The starting antibody Fv covered a mixed surface on the DUF5348 domain-containing protein: exposed tryptophans, an aspartate-rich loop with its flanking strands, and nearby helical residues.

Target sequence: MKIKFKSEYHMNEFAGINLGWSSHNKDLTLRYGMNPFEVEVDVTGWWWDTVDGDFTIHKAGEGIYFEIVVAS

Starting Fv: VH: EVQLVESGAEVKKPGSSVKVSCKASGYTFTKFYIHWVRQAPGQGLEWMGGIRLKYGNSYYAQKFQGRVTITADESTSTAYMELSSLRSEDTAVYYCARGNRKEFSILDVWGQGTTVTVSS VL: QSALTQPASVSGSLGQSVTISCTGTSSDIGGLIGVSWYQQHPGKAPNLMIYENIRFSGVSNRFSGSKSGNTASLTISGLQAEDEADYYCSSLAGFYQQVFGGGTKLTVL

Here is the predicted structure of the unmutated complex.
């Protein structure tokens, strides 16, 4: 399925999460910006994994920063 | 099924190096980290470092910086840990573990462990 | 390098509850972020049980994780003989760094 950030505000908030411990979320925002990108739900249902294999999103805690783009 | 299979036990002399391999199967190798954790006899777990193959980013615990090198080969889905200037205190079981790419401290699949013995 | 302090041993009787603590030191990592709990039976590799307060699939609901201040806790209720093992906490410890606690041996009486 495809998702994108709801707004630049949501993208900037997401980029700041855990920034002192990893650059993961910031790097995700640098990769996609406000553009749609594809994710898969992992077998546990807790994670959205980017199809390019680089990033993972905590569905329950971080899903609020994104909206689903109908594209299938 | 997700599996990590490590290379066989090693007996080494002080001052030499050891290179342990970790072959991954059942998942897309480049989508996860591989971490190395050791355990000396009767002791606790000690994180040594980790790697993510796709971008070649390696991270090392301060204690091992300069002695450990962690690498990986995408074509064989295999990670490697090389520890140099071995001492008797390096006698331990060396585990590889698969790391979550979002949460660095989630190590959800472990190898069987490789015993490295350093003796004169 | 930062250490996480765990009691060396904890014991409890069958059917009782026990709590294993994991405390950051004064040189700690900013209040225990990304805490994981691992169970290790003798001669076996560690097994991931809990990340923060989330149980992994197949982990009994008798196991729960919590945190207050600079101390994380693993609570095991309804102790069973197979719960006898070593338990390790881990935490993020700086930029792409992590550390393990010293481990706790749980004895079931």
């Amino acid at each position: 399925m495809k998702i994108k950030f709801k707004s630049e505000y949501h993208m900037n908030e997401f980029a700041g999460i855990n920034l002192g411990w990893s650059s993961h979320n910031k790097d995700l925002t640098l990769r996609y910006g406000m553009n749609p990108f594809e994710v898969e739900v992992d077998v546990t249902g807790w994670w959205w994994d980017t199809v390019d294999g680089d990033f993972t999103i905590h569905k329950a805690g971080e899903g609020i920063y994104f909206e689903i783009v109908v594209a299938s | 099924e997700v599996q990590l299979v490590e290379s066989g036990a090693e007996v080494k002399k002080p001052g030499s190096s050891v290179k342990v391999s970790c072959k991954a199967s059942g998942y897309t190798f480049t989508k996860f980290y591989i971490h190395w954790v050791r355990q000396a006899p009767g002791q606790g777990l000690e994180w040594m470092g980790g790697i993510r193959l796709k971008y070649g980013n390696s991270y090392y615990a301060q204690k091992f910086q300069g002695r450990v090198t962690i690498t990986a080969d995408e074509s064989t889905s295999t990670a490697y840990m090389e520890l140099s200037s071995l001492r008797s205190e390096d006698t331990a079981v060396y585990y590889c573990a698969r790391g979550n790419r979002k949460e660095f401290s989630i190590l959800d699949v472990w190898g069987q462990g490789t015993t490295v013995t350093v003796s004169s | 390098q930062s250490a996480l302090t765990q009691p060396a041993s904890v014991s409890g009787s069958l059917g009782q509850s026990v709590t294993i603590s994991c405390t950051g030191t004064s040189s700690d990592i900013g209040g225990l972020i990304g805490v994981s709990w691992y169970q290790q039976h003798p001669g076996k590799a560690p097994n991931l049980m809990i990340y923060e307060n989330i149980r992994f699939s197949g982990v009994s609901n008798r196991f729960s994780g919590s945190k207050s201040g600079n101390t994380a806790s693993l609570t095991i209720s309804g102790l069973q003989a197979e719960d006898e093992a070593d338990y390790y906490c881990s935490s993020l410890a700086g930029f792409y760094q992590q550390v393990f606690g010293g481990g706790t041996k749980l004895t079931v009486l």

Binder residues are marked HC (heavy chain) or LC (light chain), and unmarked residues belong to the target. Numbering runs sequentially along each chain. The structures and binding effects were a prediction model's guesses, presumably sensible but never measured.

At the start, HC CDR2 and HC R101 engaged the acidic stretch from D49 to D54, and HC CDR3 also rested against W47. The LC loops covered W21 and W46.

## Round 1: HC E103W

HC E103W scored below the starting design. The glutamate, in CDR3, had lain against W47. A bulky indole may not have fitted there, but the variant could not be placed reliably on the target.

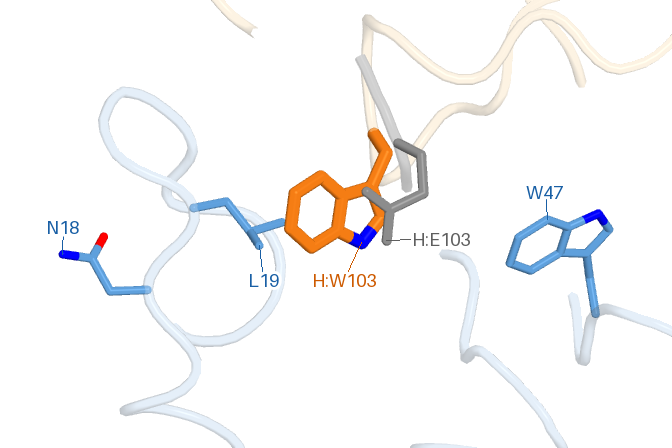
HC E103W near N18, L19 and W47, with the old side chain gray, the new one orange and target residues blue. Here and below, any dashes link polar atoms that lie close in one sampled model; a bond that most other predictions lack is treated as absent in the text.

## Round 2: HC K102R/LC F95I

The predicted effect of HC K102R/LC F95I was negative. The lysine had formed a salt bridge with E62 and a hydrogen bond with N25, while the phenylalanine covered W21, S22 and S23. The variant's binding geometry was uncertain, and neither CDR3 substitution could be blamed individually.

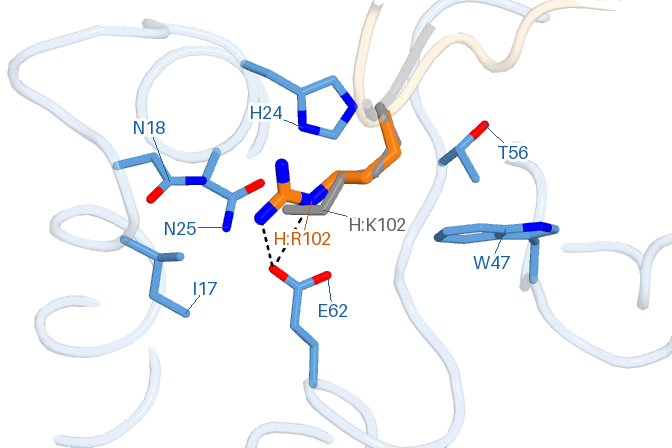
HC K102R with H24, N25, T56 and E62.

## Round 3: HC R101P/LC F56A

HC R101P/LC F56A brought a large predicted loss. The arginine had paired with D49 and hydrogen-bonded to T56 and the backbone of G53 and F55; the phenylalanine had rested on W46. Proline cannot donate hydrogen bonds and alanine offers little surface, so either could have mattered. No dependable model of the complex emerged.

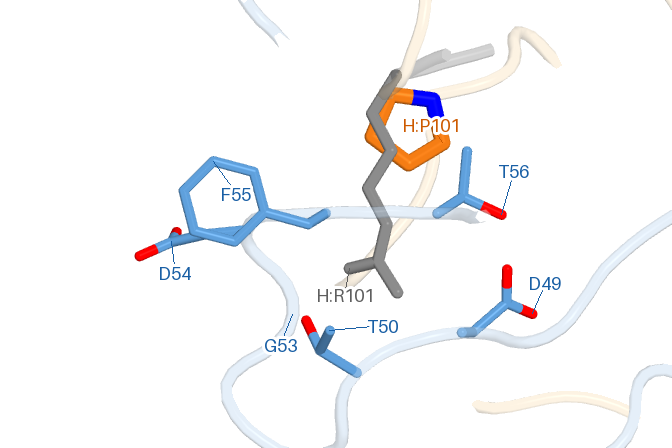
HC R101P beside D49, G53, F55 and T56.

## Round 4: HC K102L/LC L92Y/LC Y96L

Predicted affinity decreased with HC K102L/LC L92Y/LC Y96L. Leucine could not replace the lysine's salt bridge to E62. In LC CDR3, both original residues had engaged W21, LC L92 by packing and LC Y96 through a backbone hydrogen bond. The new contacts could not be modelled with confidence.

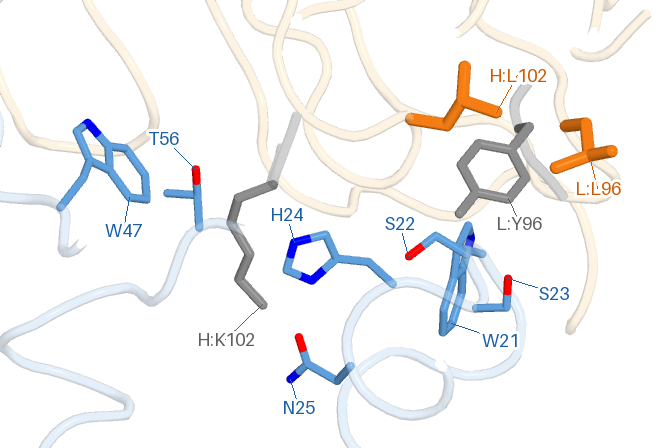
HC K102L/LC Y96L laid onto the earlier design's pose, near W21, S22, H24 and T56.

## Round 5: HC K31D/LC I54Y

HC K31D/LC I54Y ranked better than the start and became the current lead. In LC CDR2, isoleucine had touched only W46, whereas tyrosine also reached H58 and A60. HC position 31 stayed against G53. Elsewhere, LC Y51 gained contact with W46 and H58, and HC N100 with W47, while HC R101 lost hydrogen bonds to G53 and T56. Broader aromatic packing plausibly helped, though neither substitution was tested alone.

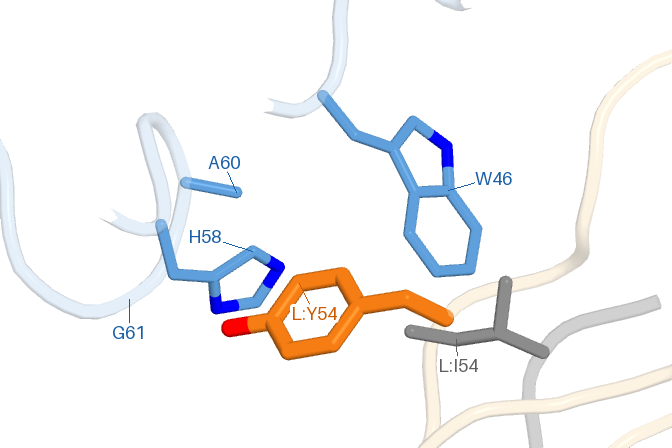
LC I54Y with W46, H58, A60 and G61.

## Round 6: HC D31Q/LC G30V/LC G94I

HC D31Q/LC G30V/LC G94I scored far below the current lead. Glutamine kept the G53 contact, and both new LC side chains pressed on W21, which the glycines had at most grazed. However, the binder shifted: LC F95 left W21 and S22, and LC Y96 lost its backbone hydrogen bond to W21. Branched residues may have crowded loops that relied on glycine's small size or flexibility.

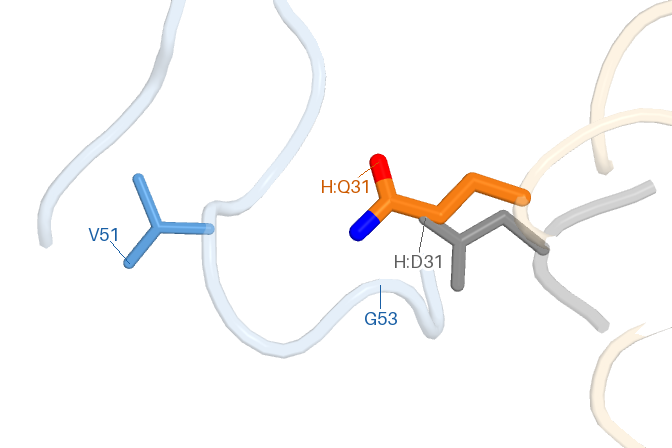
HC D31Q near V51 and G53.

## Round 7: HC F32R

HC F32R gave a predicted gain and was carried forward. The CDR1 phenylalanine had lacked a consistent target partner, whereas arginine formed a salt bridge with D42. A long, positive side chain apparently suited this acidic patch.

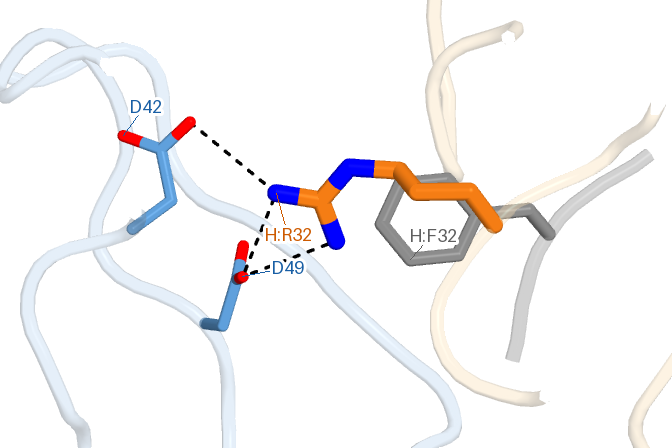
HC F32R with D42 and D49.

## Round 8: HC D31H/HC R101P/HC K102R

Predicted affinity increased with HC D31H/HC R101P/HC K102R, making it the current lead. The aspartate had by then lost steady contact; histidine lay against D49, V51 and G53 and hydrogen-bonded to the V51 backbone. Proline gave up the arginine's hydrogen bonds but stayed on F55 and T56, while HC R102 kept the E62 salt bridge and added packing there. HC T28 also gained a hydrogen bond to E40, and HC R98 a salt bridge to D42.

Both CDR3 substitutions had appeared in losing variants, in rounds 2 and 3, so their partners or the background evidently mattered.

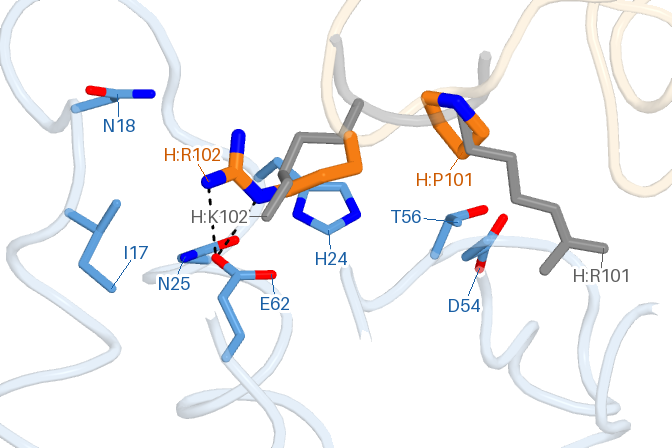
HC R101P/HC K102R near H24, D54, T56 and E62.

## Round 9: HC R32D/LC S57I

HC R32D/LC S57I ranked worse. The arginine had been bridging D42 and D49, and aspartate put a negative charge beside both. Neighbouring HC T28 and HC H31 lost their hydrogen bonds. In LC CDR2, isoleucine settled against T44 and W46, which serine had only brushed, but charge repulsion probably outweighed any benefit.

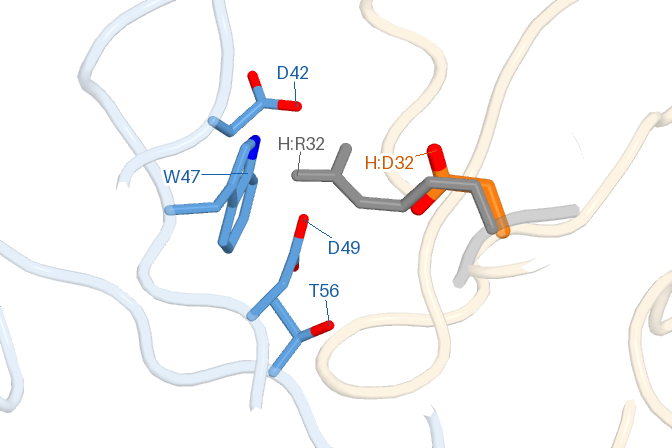
HC R32D with D42, W47 and D49.

## Round 10: HC E103L/LC R55G

A predicted loss followed HC E103L/LC R55G. Before and after, HC position 103 only skimmed N18, as LC position 55 did W46. The contacts did not explain the result.

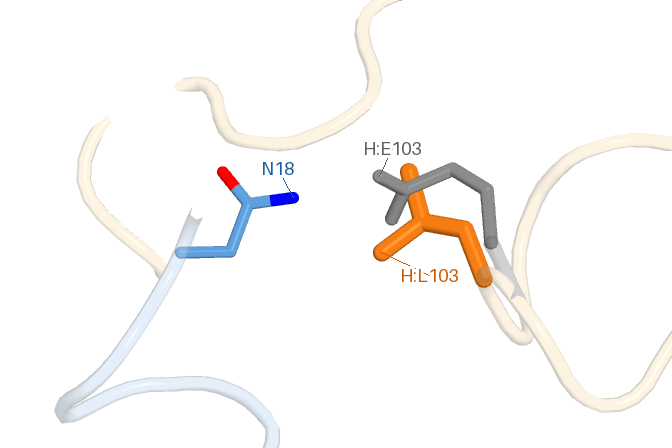
HC E103L beside N18.

## Round 11: HC D108L/LC S57K

The predicted effect of HC D108L/LC S57K was strongly negative. Although close to the like-charged D42, the CDR3 aspartate had hydrogen-bonded to W47. Leucine lost that bond, and both new residues merely grazed T44. The binder moved, breaking the salt bridge between HC R32 and D42, which suggested that the aspartate had helped position the loops.

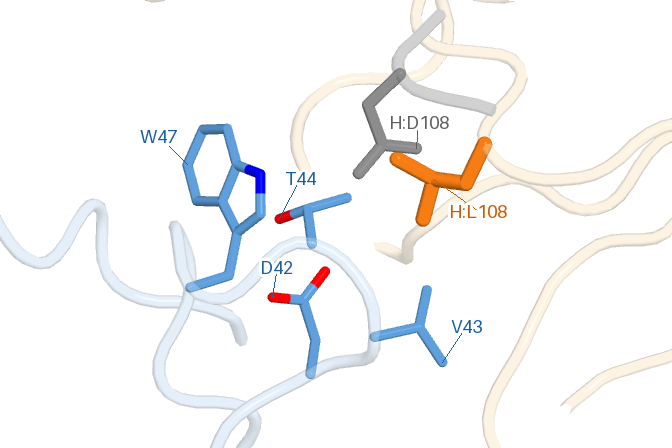
HC D108L near D42, T44 and W47.

## Round 12: HC Y27R/HC I106D/LC G31P

HC Y27R/HC I106D/LC G31P ranked far worse. Arginine replaced a peripheral CDR1 tyrosine, paired with E40 and touched V43, but HC T28 lost its own E40 bond and HC H31 left V51. In CDR3, aspartate put a charge against W47 in place of hydrophobic isoleucine, a likely cost. LC position 31 had no stable target contact either way, although proline could have strained its loop.

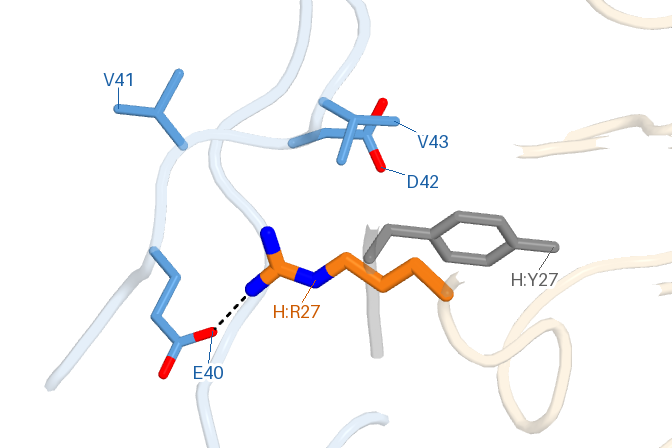
HC Y27R with E40, D42 and V43.

## Round 13: HC P101Y

Predicted affinity decreased with HC P101Y. Tyrosine lay against G53 and D54 instead of proline's partners, F55 and T56, and HC R52 lost its hydrogen bond to the G53 backbone. The aromatic ring's new contacts seemed insufficient compensation.

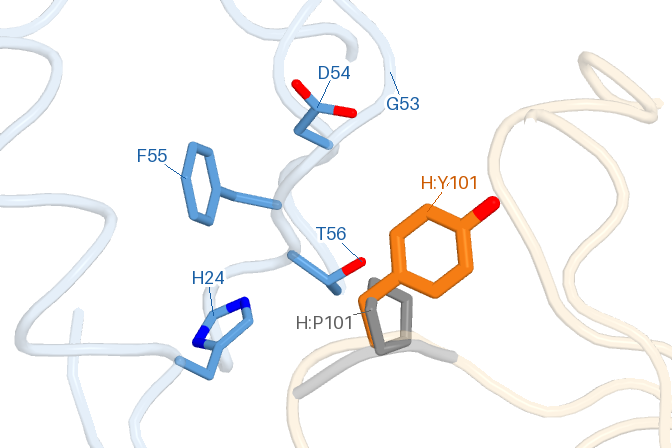
HC P101Y beside G53, D54, F55 and T56.

## Round 14: HC P101R

HC P101R scored about level with the current lead, so proline was kept. The restored arginine touched H24, paired with D27 and hydrogen-bonded to the D54 backbone. HC R52 again lost its G53 bond, but here the new polar contacts may have offset the losses.

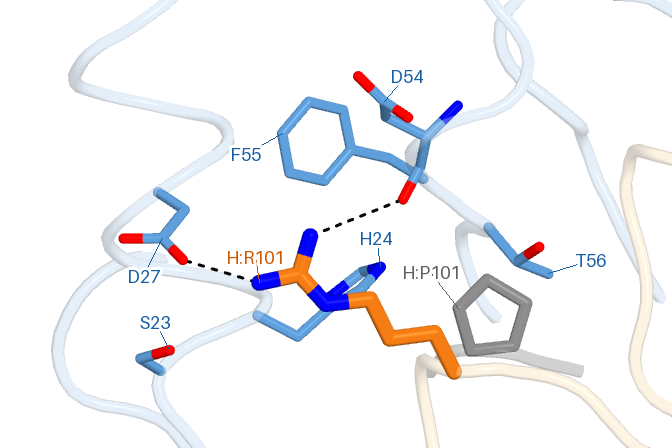
HC P101R with H24, D27 and D54.

## Round 15: HC T30Y/HC D108M

HC T30Y/HC D108M produced a large predicted loss. The CDR1 threonine had scarcely reached G53, and tyrosine found no steady partner. Methionine lost the aspartate's hydrogen bond to W47, the binder shifted, and HC CDR1 contacts with E40 and V51 disappeared. The resemblance to round 11 pointed to HC position 108, although neither round isolated it.

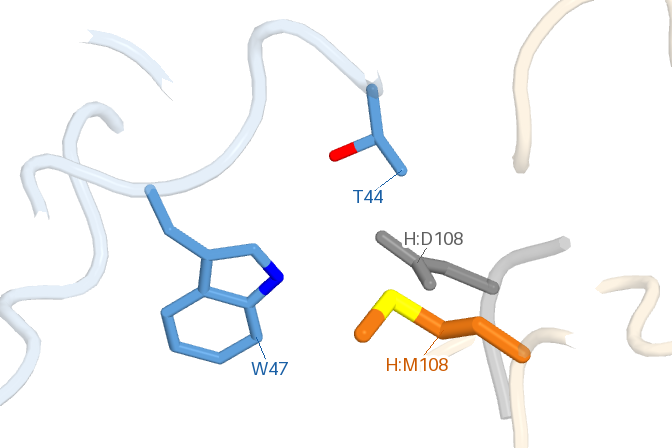
HC D108M near T44 and W47.

## The final design

The best design came from round 8 and ranked far better than the start. Its net substitutions were HC K31H/HC F32R/HC R101P/HC K102R/LC I54Y, and its interface was predicted with confidence.

Final Fv: VH: EVQLVESGAEVKKPGSSVKVSCKASGYTFTHRYIHWVRQAPGQGLEWMGGIRLKYGNSYYAQKFQGRVTITADESTSTAYMELSSLRSEDTAVYYCARGNPREFSILDVWGQGTTVTVSS VL: QSALTQPASVSGSLGQSVTISCTGTSSDIGGLIGVSWYQQHPGKAPNLMIYENYRFSGVSNRFSGSKSGNTASLTISGLQAEDEADYYCSSLAGFYQQVFGGGTKLTVL

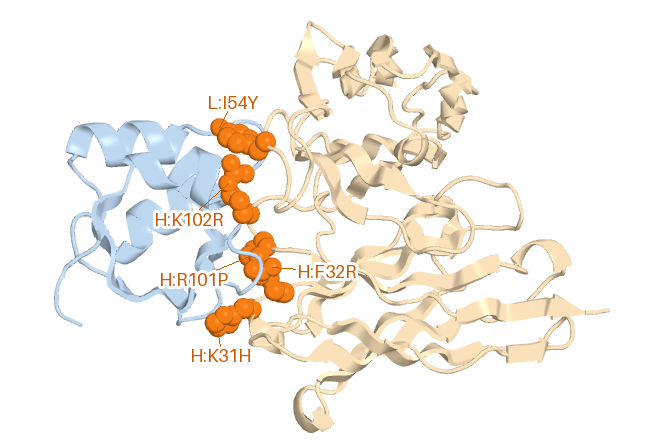
The final complex, with the target pale blue, the binder pale orange and side chains that differ from the start as orange spheres.

## What the predictions favored

The predictions favored positive side chains facing the target's acids: HC R32 at D42 and D49, HC R98 at D42, HC R52 and HC K54 at D54, and HC R102 at E62. Of these, only HC R32 was supported by a single substitution. Histidine at HC position 31 appeared to suit the loop around V51, while HC position 101 accepted proline or arginine better than tyrosine.

Around the tryptophans, the favored residues were mostly hydrophobic or aromatic: HC I106 on W47, LC I33 and LC L92 on W21, and LC Y51, LC Y54 and LC F56 across the W46 and H58 patch. HC D108 supplied a hydrogen bond to W47 that seemed worth preserving.

Judging from combined substitutions, the predictions disfavored aspartate at HC positions 32 and 106, hydrophobic replacements for HC D108, and branched residues in place of the LC glycines near W21. Added contacts tended not to pay when existing hydrogen bonds were lost along the way.